Nanobody edits against a DRTGG domain-containing protein

Target, a DRTGG domain-containing protein from Spirochaetaceae bacterium: MTVEEIVKIVNGSIVTSTDISHNHAVSYGFASDLMSDVLTVTADQVLLITGLSNAQTVRTAMMSDIHVVLFGRNKKVTAEMRSLAEQNEIVLLSTAYSVFRAAGELYRAGLKPIF

Starting nanobody binder, numbered sequentially along its chain: QVQLVESGGGLVQAGDSLRLSCAASGRNFDIILAAWFRQAPGKEREFVAAIGRSGSNTYYADSVRGRFTISKDNAKNTVNLRMNSLKSEDTAIYYCAAKAKLYDSSGNPIEKAMYWGQGTQVTVSS

Here is the predicted structure of the unmutated complex.
């Protein structure tokens, strides 16, 4: 599943530079606000779906080799978050959908679970 | 495979400090994330601290932030947890965990997995 497909399915937007969005596709989804669980993720090509829009979430994605993060409920994505993500090849996405709705629509569209 | 061995546990008094160490060994591996977890009797295992590959990216549980410091030595393949101002509530078995990339003898990536140590007991008496 490409970044462009994710954005279409969840009626979202790319909030980082689009130059890096073409380099990353995902096969798996993981929806969580618990960053200690995110740290234990070992699968590649994982989309993180979360309501926690802060710099620590971006750092947690870096630590877990997660390159695509979707924030629910139009949570604010700060300039610090965008800069950190872009420096580390992480695409940040935003949607008005709740985490549950975003995960459900992406699951229906073929995104696989990790757990 | 990767083996993790914890050391530095023991019995101390409240207010004391301890330094836990975790040594990683094996062939053709790269540690991309290291962490400490702990489990007190009758409780579920809980997250304590994590450190990324570079050593500068860290994350702490709220219960230990400001008292514990995680660090790593890439040359020695060790991860350390300095625990200051210990409380009786810190009594637990402390587990080292690491996420590692494994490579074959030709340097090709094989897999990425989590590895766990056997744990070291820390007991803080009041």
């Amino acid at each position: 599943m490409t970044v462009e497909e994710i954005v279409k399915i969840v009626n979202g937007s790319i909030v980082t530079s689009t130059d890096i969005s073409h380099n990353h596709a995902v096969s798996y989804g993981f929806a969580s606000d618990l960053m200690s669980d995110v740290l234990t993720v070992t699968a590649d090509q994982v989309l993180l779906i979360t309501g926690l829009s802060n710099a620590q979430t971006v750092r947690t994605a870096m630590m877990s080799d997660i390159h695509v993060v979707l924030f629910g409920r139009n949570k604010k994505v700060t300039a610090e978050m965008r800069s950190l993500a872009e420096q580390n090849e992480i695409v940040l996405l935003s949607t008005a959908y709740s985490v549950f709705r975003a995960a459900g629509e992406l699951y229906r569209a073929g995104l696989k679970p990790i757990f | 495979q990767v083996q993790l061995v914890e050391s530095g546990g023991g019995l101390v008094q409240a207010g004391d400090s301890l330094r836990l160490s975790c040594a990683a060994s094996g062939r053709n591996f790269d540690i991309i994330l290291a962490a400490w977890f702990r489990q007190a009797p009758g409780k579920e295992r809980e997250f304590v601290a994590a450190i990324g590959r570079s050593g500068s990216n860290t994350y702490y549980a709220d219960s230990v932030r400001g008292r514990f410091t995680i660090s790593k030595d890439n040359a020695k393949n060790t991860v350390n947890l300095r625990m200051n101002s210990l409380k009786s509530e810190d009594t637990a078995i402390y587990y080292c965990a690491a996420k590692a990339k494994l490579y074959d003898s030709s340097g090709n990536p094989i897999e990425k997995a989590m590895y766990w140590g056997q744990g070291t007991q820390v007991t803080v008496s009041s």

All structures and binding outcomes here are computed predictions, not measurements.

Design 1. The starting binder is the first working design. Its N57, in CDR2, lies against target R59 and M63. Its K99, in CDR3, hydrogen-bonds to target S64 and the backbone of L39 and V41, and touches T42. What do N57D and K99N together do to binding? Prediction: Little or nothing, so the working design stays. D57 forms a salt bridge with target R59 and still meets M63, while N99 keeps only the T42 contact. The edits may offset each other, or neither may matter much.

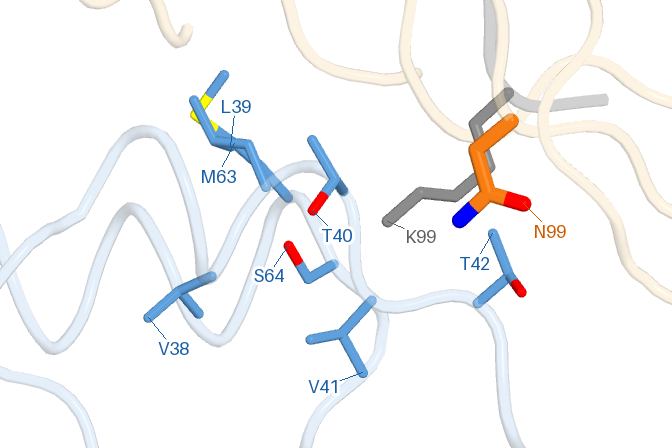
K99N near target L39, V41, T42 and S64, with the old side chain gray, the new one orange and target residues blue. These views use one predicted model apiece and draw its polar contacts as dashes; the text follows the consensus of the predictions, so the two can differ.

Design 2. Binder M114, in CDR3, rests against target T42. Would M114E compromise the binder's hold? Prediction: Yes, it likely would, and the edit is dropped. The variant cannot be placed reliably on the target. Methionine can cover threonine's methyl group, whereas glutamate probably suits that spot poorly and adds negative charge to a loop facing target D44 and D65.

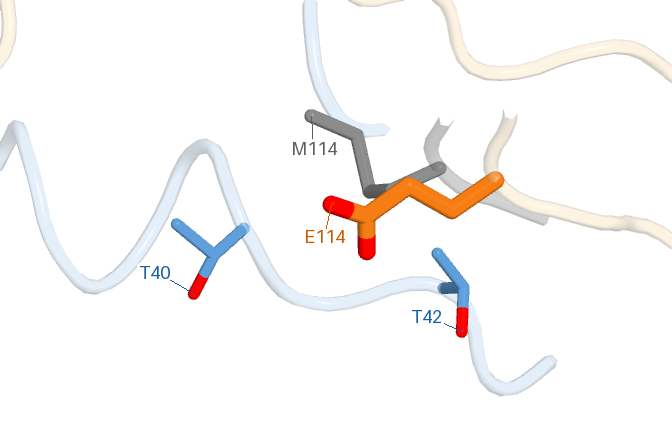
M114E beside target T40 and T42.

Design 3. Binder Y59, in CDR2, lies against target M35, L39 and Q56, and binder M114 against T42. With Y59F and M114G, how would affinity compare with the working design? Prediction: Much lower, and neither edit is kept. The modelled placement is uncertain. Phenylalanine lacks tyrosine's hydroxyl, while glycine removes the side chain covering target T42 and may loosen CDR3. Either could be responsible.

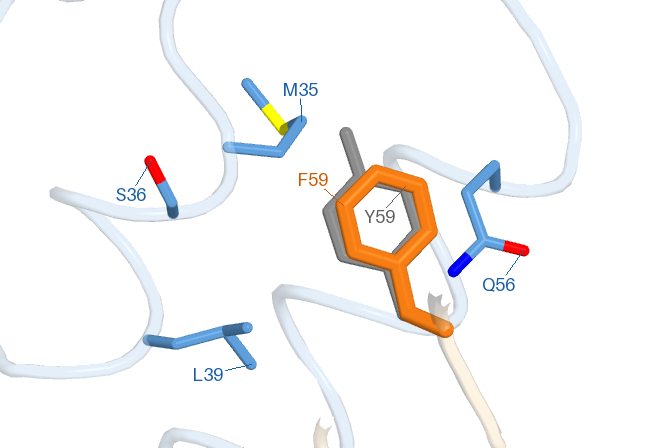
Y59F near target M35, S36, L39 and Q56, with the variant laid onto the earlier design's pose.

Design 4. Binder L33, in CDR1, touches target L39 and M63. Would L33Y raise or lower binding? Prediction: Lower it, most likely, so L33 stays. No dependable binding arrangement emerges. Leucine matches these nonpolar helix residues, and a larger ring with a polar tip may not fit beside them.

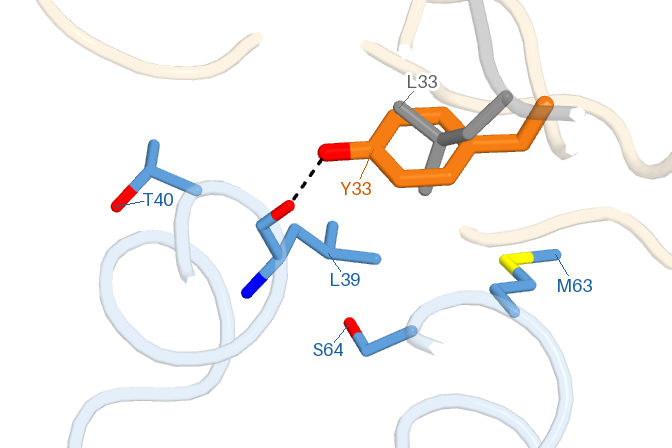
L33Y near target L39, T40, M63 and S64.

Design 5. Binder N57 sits against target R59 and M63. What effect does N57L have on affinity? Prediction: Affinity increases, and this becomes the working design. L57 keeps those neighbors and also reaches target M62, though binder K99 loses its hydrogen bond to S64. Leucine is close to asparagine in size but nonpolar, which probably suits the methionines and the hydrocarbon stem of R59.

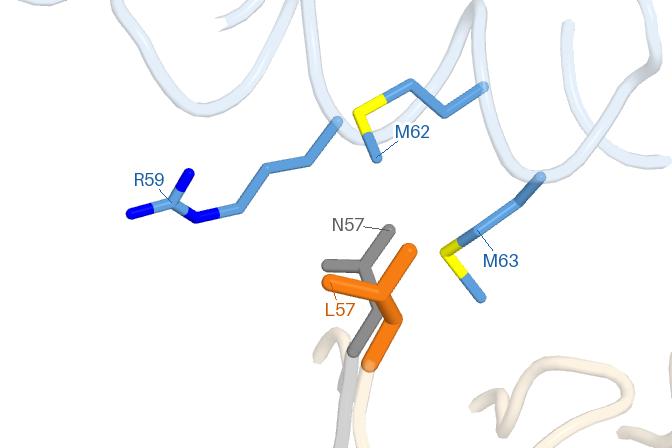
N57L against target R59, M62 and M63.

Design 6. Binder T58, in CDR2, only grazes target Q56. Binder K99 hydrogen-bonds to the backbone of target L39 and V41 and touches T42. What do T58S and K99A do to binding? Prediction: They impair it severely, and the pair is discarded. The binder's position becomes uncertain. Alanine cannot make lysine's hydrogen bonds, which may matter in this particular design, but the result cannot be assigned to one edit.

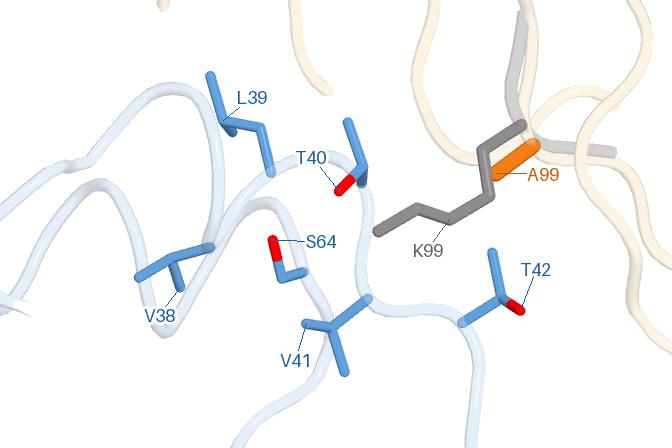
K99A near target L39, V41, T42 and S64.

Design 7. Binder I51, in CDR2, makes only glancing contact with target M63. Would I51V weaken the hold? Prediction: Unlikely; the hold probably stays the same, and I51 is retained. V51 brushes M63 just as lightly. Trimming one carbon from so marginal a contact seems to matter little.

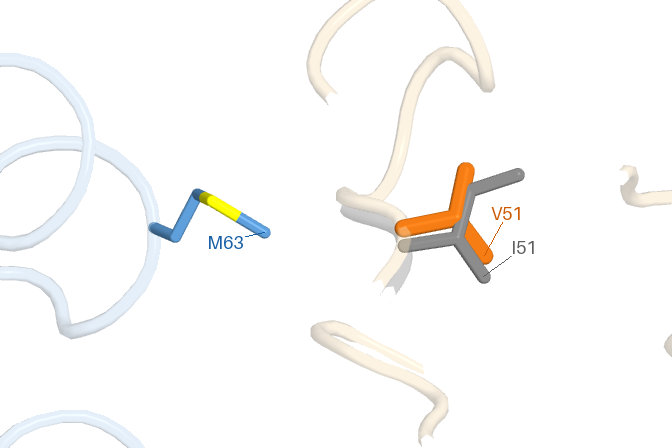
I51V near target M63.

Design 8. Binder A34, in CDR1, has no stable contact with the target. Binder K112, in CDR3, touches target T42 and forms salt bridges with D44 and D65. How would a version carrying A34T and K112Y compare? Prediction: Higher affinity, making it the working design. T34 still has no lasting target contact, while Y112 lies against T42, D44 and D65 and hydrogen-bonds to D65. Binder I32 now meets target S64 and D65, and binder R53 forms a salt bridge with D65. Binder Y59 loses target L39, and binder K99 loses T42. The ring may cover these target loops better while R53 supplies positive charge, although an indirect contribution from T34 remains possible.

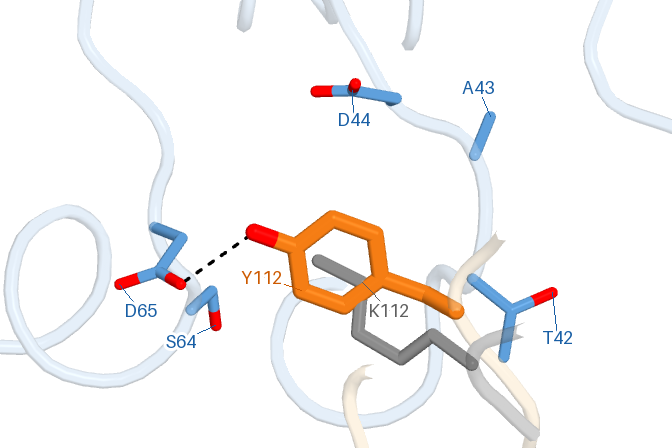
K112Y near target T42, A43, D44 and D65.

Design 9. Binder I32, in CDR1, rests on target S64 and D65, and binder Y59 on M35 and Q56. Would I32W with Y59W strengthen or weaken binding? Prediction: Weaken it greatly, so both are dropped. There is no trustworthy placement from which to read new contacts. Tryptophan's bulk may crowd either site, and this design cannot show which.

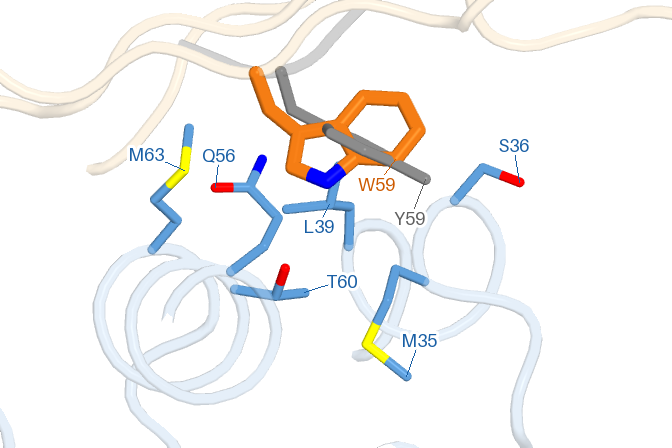
Y59W near target M35, S36, L39 and Q56.

Design 10. In the working design, binder K99 touches target T40 and hydrogen-bonds to S64 and the backbone of L39 and V41. What effect does K99A alone have? Prediction: Affinity increases, and the edit is carried forward. A99 merely grazes target T42. Binder Y59 regains target L39, binder K101 adds a salt bridge with D44, and binder Y112 gains A43 while losing its contact and hydrogen bond with D65. Removing a long, charged side chain may let its neighbors settle better. The same edit fared badly in design 6, with T58S and before A34T and K112Y, so its value appears to depend on the surrounding residues.

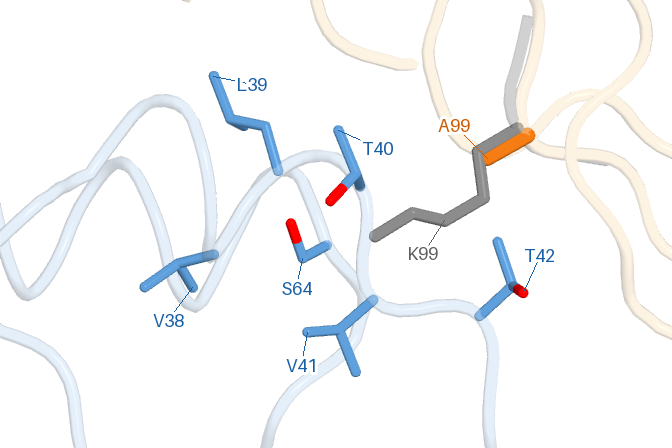
K99A near target L39, T40, V41, T42 and S64.

Design 11. Binder L33 now touches target L39, and binder Y59 meets M35, L39 and Q56. What do L33P and Y59F do to binding? Prediction: They impair it greatly, and neither is adopted. F59 keeps the tyrosine's neighbors, but P33 only skims target L39, M63 and S64. That makes proline the likelier cause, since it shortens the side chain and constrains the CDR1 backbone. Still, both designs containing Y59F fare badly, so losing the hydroxyl may also matter.

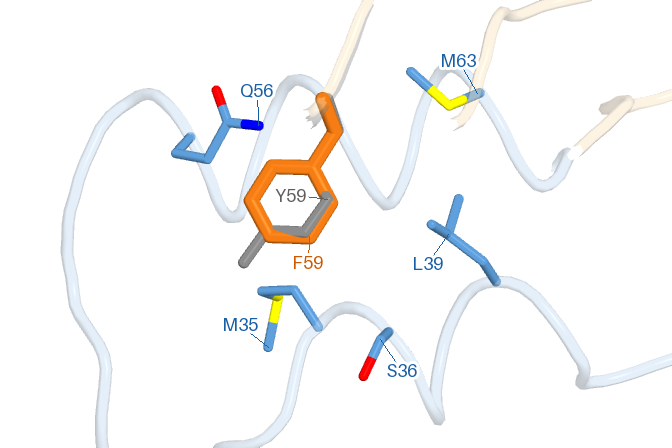
Y59F against target M35, S36, L39 and Q56.

Design 12. Binder I32 lies against target S64 and D65. Would I32T compromise the hold? Prediction: Unlikely; it stays about the same, and the working design keeps I32. T32 has only faint contact with target M63 and D65. Isoleucine's packing on this polar patch therefore seems to contribute little.

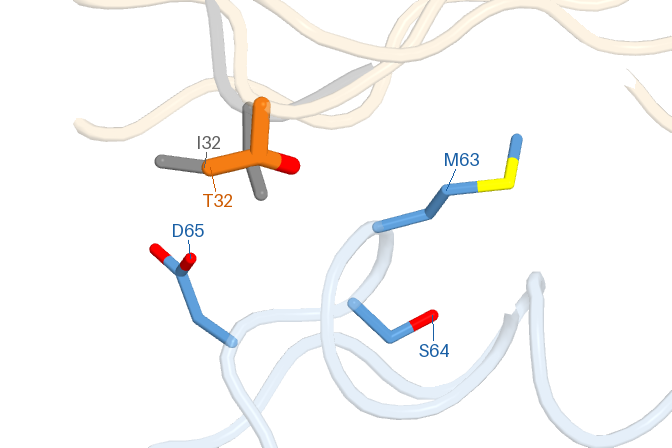
I32T near target M63, S64 and D65.

Design 13. Binder I32 meets target S64 and D65, while binder Y112 covers T42, A43 and D44. How would a version with I32M and Y112V compare? Prediction: Far lower affinity, so it is set aside. The variant finds no reliable position on the target. Valine probably cannot span the loop as tyrosine does. Position 32 tolerates threonine, but that does not rule out harm from the longer methionine.

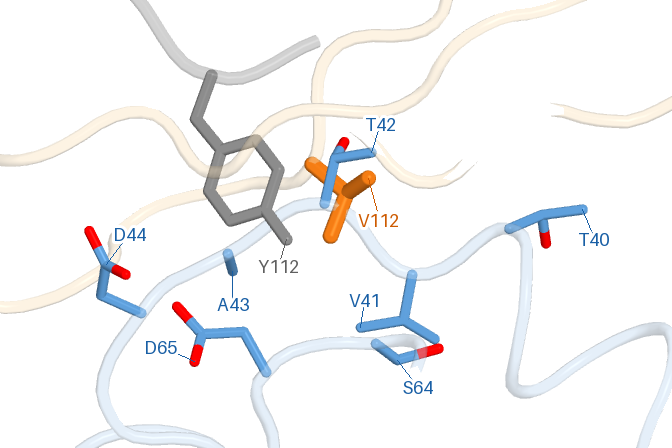
Y112V near target T42, A43, D44 and D65, with the variant laid onto the earlier design's pose.

Design 14. Binder L57 sits against target R59, M62 and M63. Would L57Q raise or lower binding? Prediction: Lower it sharply, so L57 stays. Q57 touches the same residues, while binder Y59 gains target M63 and binder Y112 loses D44. These shifts hardly explain so large a drop. Chemistry is the likelier reason, as a polar amide gives up favorable contact with water when it lies against methionines. That agrees with leucine's advantage over asparagine in design 5.

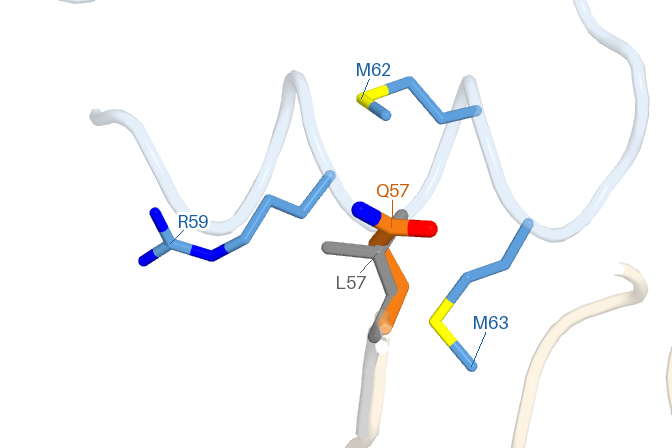
L57Q against target R59, M62 and M63.

Design 15. Binder Y112 lies along target T42, A43 and D44. What effect does Y112K, restoring the original lysine, have on affinity? Prediction: Affinity decreases greatly, and Y112 is retained. K112 touches target T42, hydrogen-bonds to its backbone and forms a salt bridge with D44, but does not cover A43. Binder I32 loses target S64, and binder K101 loses its salt bridge with D44. Lysine may simply compete with K101 for that aspartate while giving up the ring's broad surface. This single edit supports tyrosine's part in the gain of design 8.

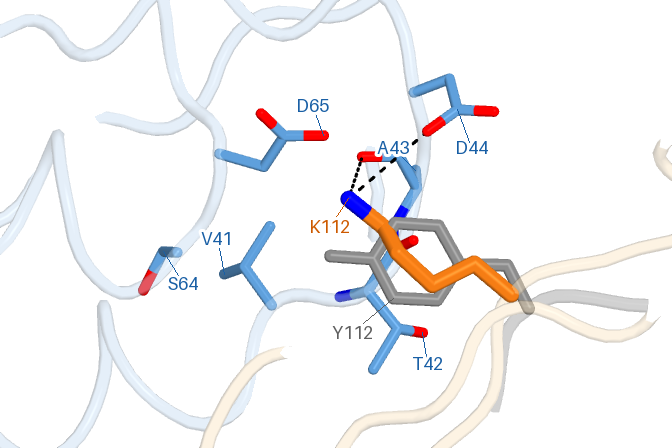
Y112K near target T42, A43, D44 and D65.

Design 16. Binder T58 brushes target Q56 and M63, and binder K101, in CDR3, forms salt bridges with D44 and D65. What do T58S and K101R do to binding? Prediction: They improve it, and both join the working design. S58 grazes only M63, while R101 keeps the salt bridges. Arginine's broad charged group may engage the aspartates better than lysine does, but the contacts do not settle this, and neither edit is tested alone.

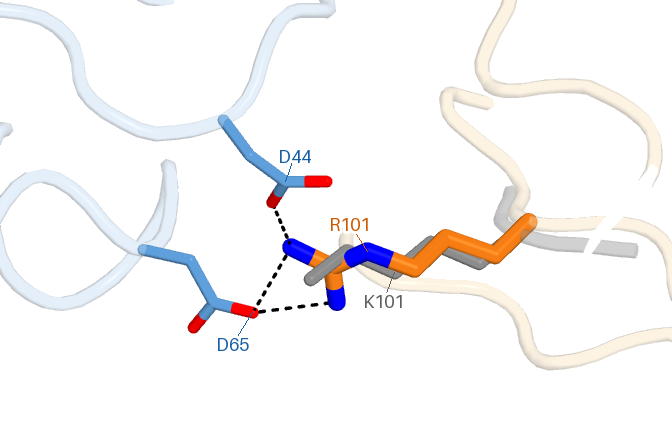
K101R beside target D44 and D65.

Design 16 is the best overall. It carries A34T, N57L, T58S, K99A, K101R and K112Y, has a confidently modelled interface, and is predicted to bind far better than the starting nanobody.

Final sequence: QVQLVESGGGLVQAGDSLRLSCAASGRNFDIILTAWFRQAPGKEREFVAAIGRSGSLSYYADSVRGRFTISKDNAKNTVNLRMNSLKSEDTAIYYCAAAARLYDSSGNPIEYAMYWGQGTQVTVSS

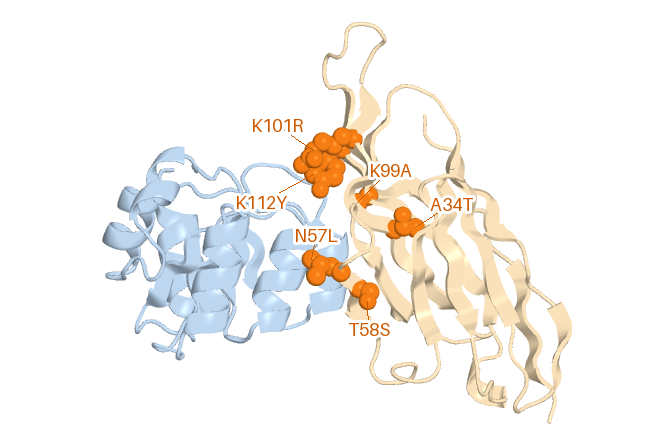
The whole final complex, with the target pale blue, the binder pale orange and side chains that differ from the start as orange spheres.

On the target's helices, the predictions favor nonpolar and aromatic side chains. Binder L57 suits target R59, M62 and M63. Binder L33, framework F47 and Y59 gather around target L39, with F47 and Y59 also meeting S36, and Y59 reaching M35 and Q56. F47 is never edited, and Y59 only alongside other changes, so their individual importance is less certain.

Around the target's loops, the predictions favor broad coverage together with well-placed positive charge. Binder Y112 covers target T42, A43 and D44, and binder M114 covers T40 and T42. Binder R101 pairs with target D44 and D65, and binder R53 with D65. With these neighbors, alanine is preferred to lysine at binder position 99, while positions 32 and 51 tolerate the smaller threonine and valine, respectively.

The predictions argue against glutamine at binder position 57, tyrosine at 33, lysine at 112 and glutamate at 114. The pairs containing tryptophan at 32 and 59, proline at 33, valine at 112 or glycine at 114 are also best avoided, though the blame within each is unresolved. A salt bridge or hydrogen bond alone does not ensure a predicted gain on this target, where close coverage by a chemically matched side chain often appears to count for more.